Fitting a minibinder to a DUF1735 domain-containing protein

A surface that mixes exposed aromatic rings with acidic side chains poses a chemical problem: a binder has to cover the greasy parts while leaving the charges with water or a polar partner. This site on a DUF1735 domain-containing protein presented that mixture, much of it on loops.

Target sequence: MKKIVPLIIMAFMLSNCSENDGGIDCALFDPGFPSLYVRLIDQNGDNLIGNGTIDPNEIILLKGLGYRYNPPNEFAVQDSDIRKFDNTIKLYIPNESTFQYIIKLNETDVVTLDISAQRKNIPCDLFYYIPTGILQNNKELQIEEVFTLEFIAEITI

Starting minibinder, 82 residues: SDQLRLAAQSYIKKIKDSKDPEERKKYFKELQQLLKDSLGPELFDVDVDDPELSDKELLRIFKERARKKVGNIFYDKDFLNQ

Backbone model:
């Protein structure tokens, strides 16, 4: 990431005239970045963490950049769409177009995810990787962008 | 935090998907209450019913004030061009 000479916003300093800023004041540019969550479900669509079948404290990451358990949202939002993120695992997205996660869920269940992502360049010499595909045992999974840059995939165990 | 961001994003989607102006005002008031409860009431004491404030201006105000406190929790592709 190239350092952009900040416009002191109210100081109206000279803009850092990077050709790629498109008229954006990069000192004030604060973009969102993508997040990928996985929901572990059974054949009936029931959340396996939510029903107690999988203990999130027992999950071990065998391969991958990192993860975080996302518990039920603490804010009182009455909407089924936000509930899709309750009891999910956030998978950190590396700066790579292909990467693998291997996740041990318990003594017997191990999930291998082969993930594709596409680099997107955004203003101010920033970029991020958007998840575009996930394979579980060679089965292509659907990725849903539930909110802007908030991605979820359902993994049947 | 991820949870505050997801909650705020949920309200943004409800506002963007609603075609009823009164329903959008309802969601703006709920978003306002979320922000007051999580980030402090003084920053978000805005008259949501002010006829001089458009939906975009209300959202910009909420985004700017939340950003001062906790960083960017309002992702909207329209803002990437500004």
């Amino acid at each position: 990431m190239k350092k952009i000479v900040p416009l002191i916003i109210m100081a109206f300093m000279l803009s850092n005239c990077s050709e790629n800023d498109g008229g954006i004041d990069c000192a004030l540019f604060d973009p969102g970045f993508p997040s990928l969550y996985v929901r572990l479900i059974d054949q009936n669509g029931d959340n396996l963490i939510g029903n107690g079948t999988i203990d999130p404290n027992e999950i071990i990451l065998l391969k991958g950049l990192g993860y975080r358990y996302n518990p039920p949202n603490e804010f009182a939002v009455q909407d089924s769409d936000i509930r899709k993120f309750d009891n999910t695992i956030k998978l950190y997205i590396p700066n790579e177009s292909t990467f693998q996660y291997i996740i041990k869920l318990n003594e017997t269940d191990v999930v291998t995810l082969d993930i594709s992502a596409q680099r997107k360049n955004i203003p101010c010499d920033l970029f991020y990787y958007i998840p575009t595909g996930i394979l579980q045992n060679n089965k292509e999974l659907q990725i849903e962008e539930v909110f802007t840059l908030e991605f979820i995939a359902e993994i049947t165990i | 935090s991820d949870q505050l961001r997801l909650a705020a994003q949920s309200y943004i989607k409800k506002i963007k998907d609603s075609k009823d102006p009164e329903e959008r005002k309802k969601y703006f008031k709920e978003l306002q209450q979320l922000l007051k409860d999580s980030l402090g009431p003084e920053l978000f004491d805005v008259d949501v019913d002010d006829p001089e404030l458009s939906d975009k201006e209300l959202l910009r105000i909420f985004k700017e004030r939340a950003r001062k406190k906790v960083g960017n929790i309002f992702y909207d592709k329209d803002f990437l061009n500004q």

The starting design met the target mainly through its first helix, with further contacts from the later helices and a loop near the C-terminus. Each mutant was made from the best design so far, called the parent. All structures and outcomes here were computed predictions, untested by experiment.

1. L4N/Y75F was expected to hurt binding badly. In the parent, L4 lay against target F75, and binder Y75 against target G32, T148 and L149. The mutant could not be placed reliably on the target, so the cost of a polar amide at position 4 could not be separated from that of losing the tyrosine hydroxyl.

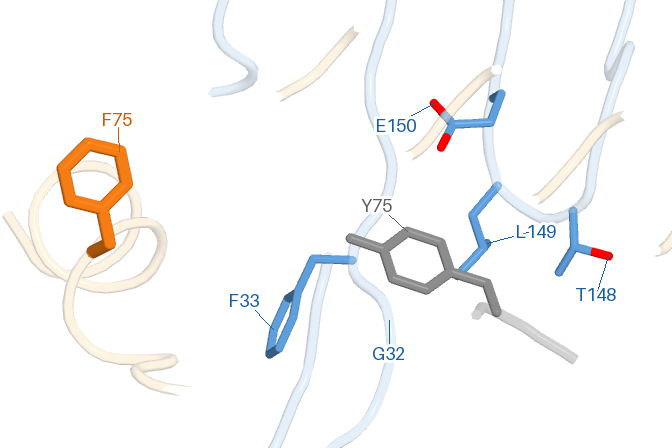
Y75F laid onto the parent's pose, with the old side chain gray, the new one orange and target G32, F33, T148, L149 and E150 blue. In every panel, a dashed line is a polar contact in that particular model; only those that persist from model to model count as bonds in the text.

2. Q9N, a shorter amide in helix 1, was expected to hurt. It still touched target F147 but traded a hydrogen bond to the target T148 backbone for one to target E150. Binder L6 also lost touch with target F147, suggesting that glutamine's reach suited this parent better.

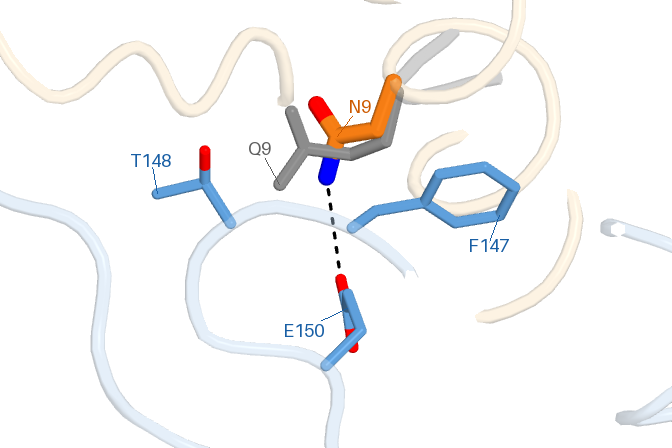
Q9N beside target F147, T148 and E150.

3. L4A was expected to hurt greatly. Alanine still reached target F75, but the binder shifted. Leucine's larger hydrocarbon surface probably seated helix 1 against that ring better than a methyl group could.

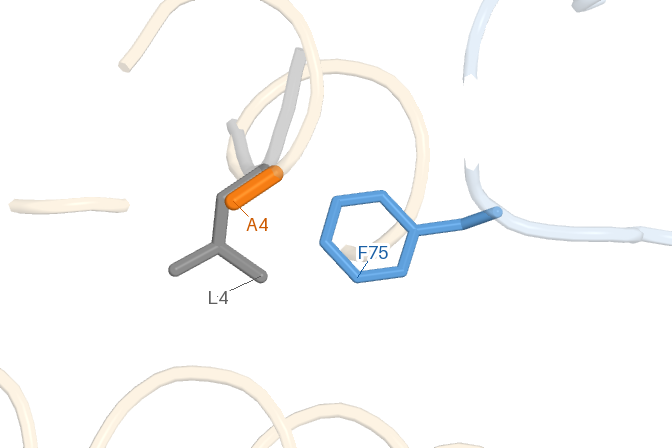
L4A beside target F75.

4. Together, Q9R/E22K/K63R/K77Y were expected to hurt. R9 kept glutamine's contacts and added a salt bridge to target E150, while position 77 left target E145 and T148 for target F29 and P123. K22 made no lasting contact, and R63 only grazed the target. The binder moved, and the contacts singled out no culprit.

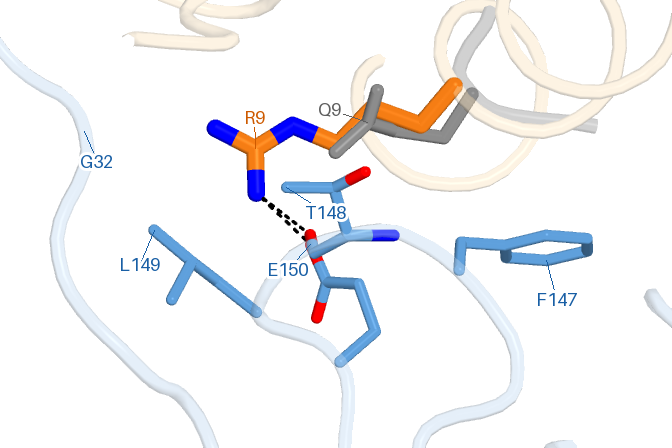
Q9R among target G32, F147, T148, L149 and E150.

5. The small replacement A7N was expected to hurt severely. Alanine in helix 1 had rested against target F75, and the mutant had no dependable binding arrangement. A larger, polar side chain may have fitted poorly so close to the ring.

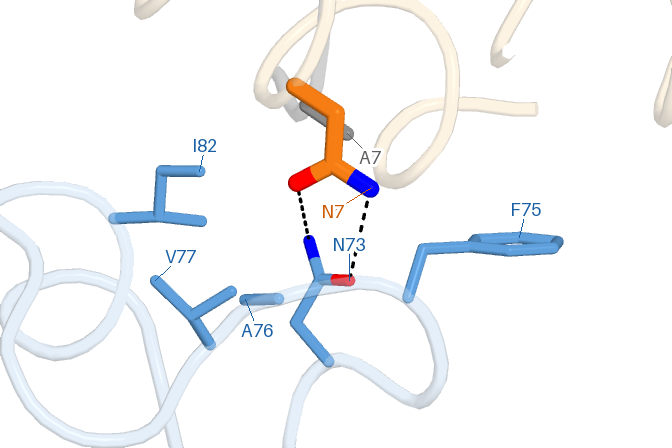
A7N near target N73, F75, V77 and I82.

6. Q9M/S10I was expected to hurt. I10 touched target D79, D81, I82 and F147, but neither new side chain could keep the old hydrogen bonds to target T148 and D79. The binder shifted, and its R5 lost hydrogen bonds to target S35 and Y37. Extra hydrocarbon apparently did not repay those losses.

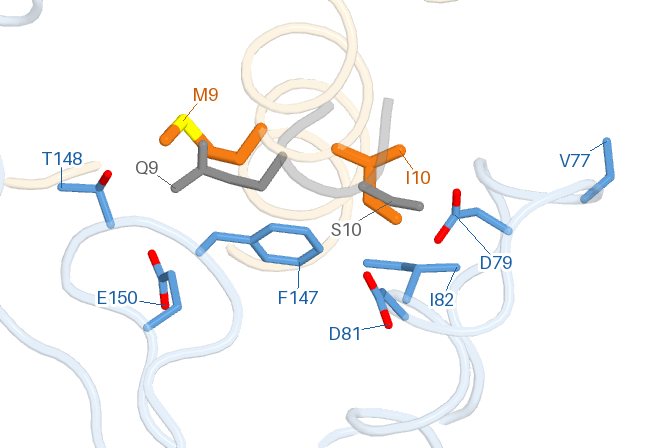
Q9M/S10I with target D79, D81, I82, F147 and T148.

7. K77Y alone was expected to help, and this mutant became the parent. The helix 4 lysine had formed a salt bridge with target E145; tyrosine instead hydrogen-bonded to the target G32 backbone as the binder repositioned. That salt bridge seemed dispensable, and mutant 4's setback probably involved its other replacements.

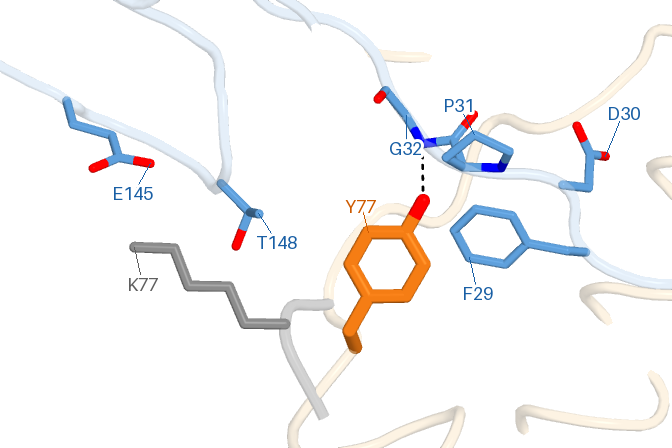
K77Y with target F29, G32, E145 and T148.

8. S1F/D76F was expected to hurt considerably. Both loop positions had made little or no contact, and neither new ring found a steady partner. The binder moved, its N72 losing a hydrogen bond to target D30 and its Y75 leaving target T148 and L149. Disturbing that loop plausibly caused the damage.

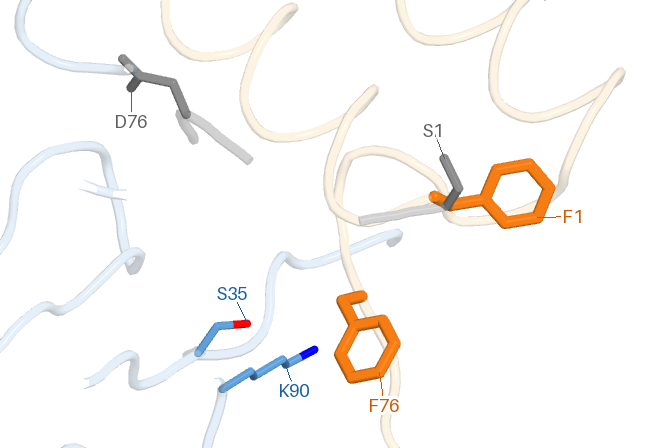
S1F/D76F, with the parent laid onto the new pose and target S35 and K90 drawn.

9. Q3H was expected to make little difference, and the parent stayed. Histidine, early in helix 1, kept a hydrogen bond to the target P71 backbone and bonded to the side chains of target N70 and E74. Binder D2 gained a bond to target Y37. The richer contacts did not explain the flat result.

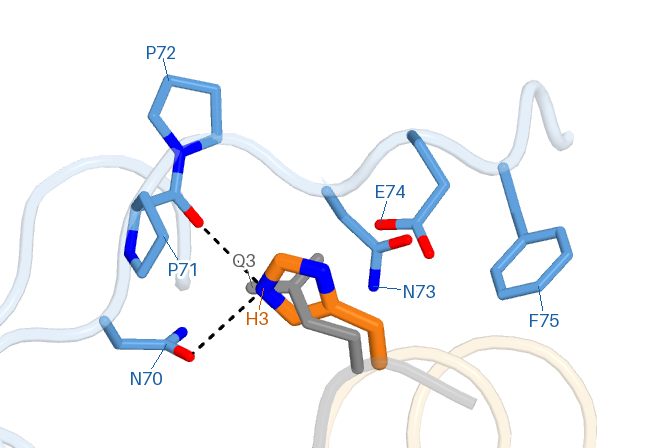
Q3H beside target N70, P71, N73, E74 and F75.

10. The combination Q3H/Q9N/S10M/K63R was expected to help, and all four replacements were carried forward. H3 repeated its network, N9 bonded to target E150, M10 spanned target D79 and F147, and R63 had no stable partner. Binder Y77 also reached target I24. Methionine's flexible reach may have contributed, but it was never tried alone; Q3H alone had been neutral and Q9N unfavorable.

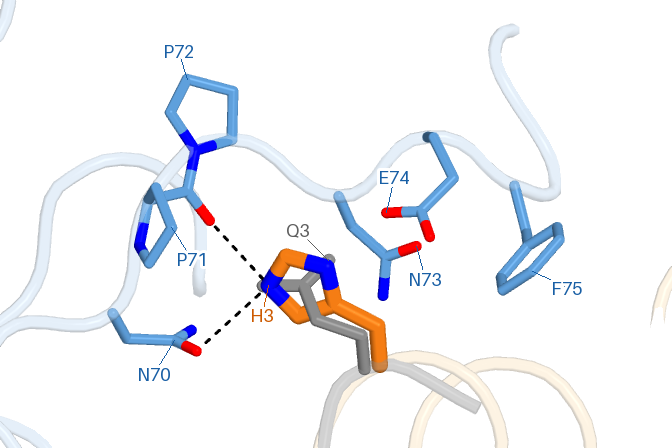
Q3H in the combined mutant, with target N70, P71, N73, E74 and F75.

11. R5H/A7R/R67M/Y77F was expected to hurt badly, and no trustworthy complex emerged. It removed the arginines that paired with target E150 and D30, put a long cation beside target F75, and took the hydroxyl from the ring lying against target I24 and F29. Any of these could have mattered.

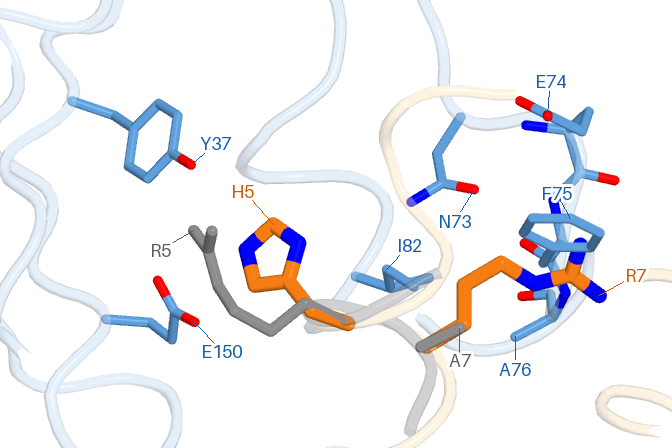
R5H/A7R laid onto the parent's pose, near target Y37, F75 and E150.

12. N72Q/Y77I was expected to hurt sharply. N72 had hydrogen-bonded to the target backbone at D30 and P31, whereas the longer glutamine held nothing. Position 77 moved from target I24 and F29 to target F33, and binder Y75 lost its packing. The C-terminal region appeared to have slipped out of place.

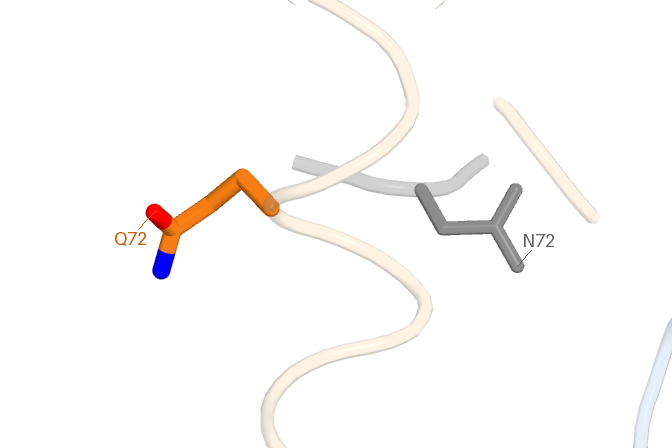
N72Q, with the parent laid onto the new pose and no target residue near enough to draw.

13. L4M/L6V/L34I/D76Y was expected to hurt a great deal. M4 and helix 2's I34 both touched target F75, and Y76 added contacts at target F147 and T148. However, the binder shifted, and both V6 and N9 lost target E150. A poorer seat for helix 1 may have outweighed the gains.

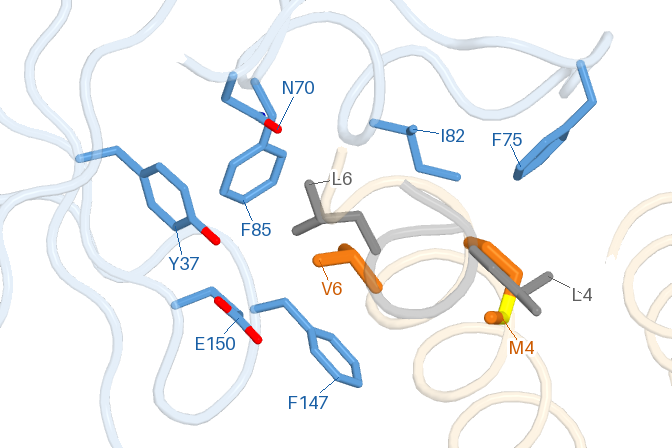
L4M/L6V among target Y37, F75, I82, F85 and E150.

14. M10E/D76Q was expected to hurt severely. M10 had lain against target D79 and F147, and D76 against target T148, but the mutant's placement was too uncertain to read. Repulsion between E10 and target D79 or D81 was a plausible cause, though neither replacement was isolated.

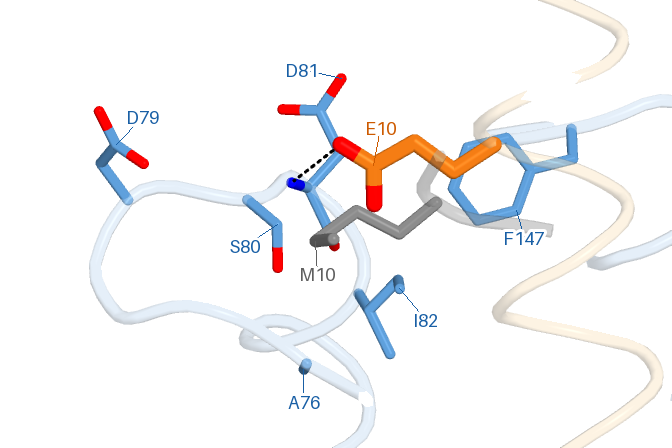
M10E near target D79, D81, I82 and F147.

15. K14Y/F28I was expected to help and became the parent. Position 14 in helix 1 exchanged a salt bridge with target D79 for packing against target D81 and hydrogen bonds to its side chain and backbone. Binder L6 and K13 gained target I82 and V146, respectively. Position 28 in helix 2 made no steady contact either way, though an indirect contribution remained possible.

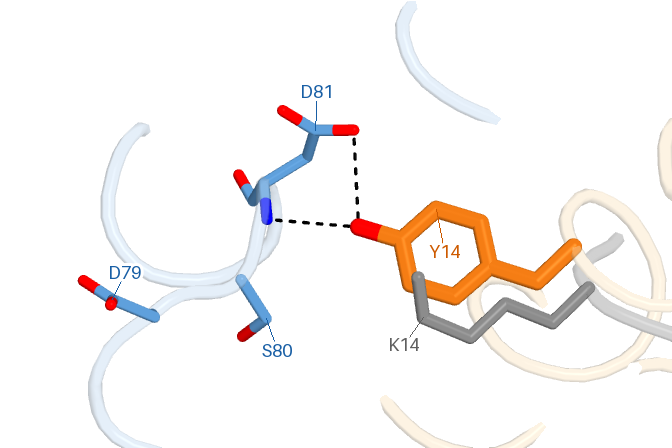
K14Y beside target D79, S80 and D81.

16. N9R/M10S/Y14K/Y77L was expected to hurt greatly. R9 lacked the hydrogen bond to target E150, S10 no longer reached target S80 or I82, K14 left target D81 for D79, and L77 lost target I24 and F29. The penalty probably reflected thinner contact in several places.

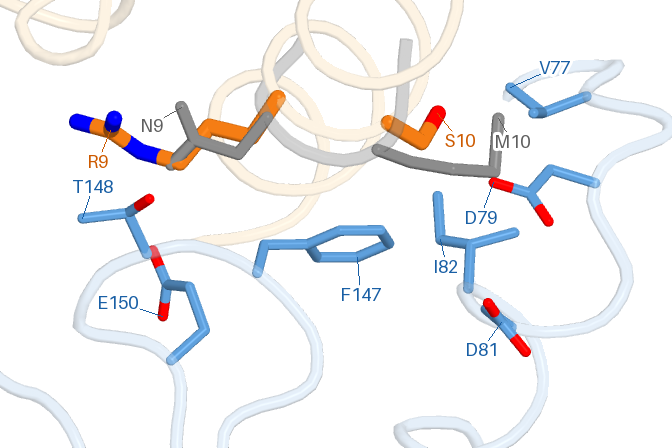
N9R/M10S with target D79, I82, F147 and E150.

The best design was mutant 15, carrying Q3H/Q9N/S10M/K14Y/F28I/K63R/K77Y. Its interface was confidently modelled and predicted to be far better than the starting one.

Final sequence: SDHLRLAANMYIKYIKDSKDPEERKKYIKELQQLLKDSLGPELFDVDVDDPELSDKELLRIFRERARKKVGNIFYDYDFLNQ

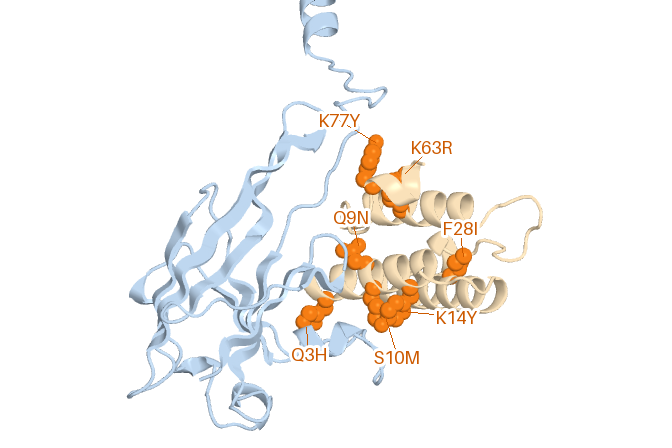
The whole final complex, with the target pale blue, the binder pale orange and side chains that differ from the start as orange spheres.

The predictions favored a first helix with both polar and greasy anchors. In the best design, acidic D2 paired with target R68 and K90, basic R5 engaged target S35, Y37 and E150, and position 3 accepted histidine or glutamine against the target loop around P71. Leucines 4 and 34 covered target F75, while L6 and M10 shared the patch formed by target I82, F85 and F147. Position 9 did best with an amide, although glutamine beat asparagine when compared alone.

They also favored tyrosine over lysine at binder position 77, which ended up against target I24 and F29, and, alongside F28I, at position 14 against target D81. Binder R67 and N72 stayed near target D30, and binder Y75 against target G32, T148 and L149.

The clearest things to avoid were shrinking binder L4 and putting a larger polar residue at binder A7. Combined replacements also argued against an acid at position 10, aromatic rings at position 76 and changes that dislodged the binder loop carrying N72 and Y75.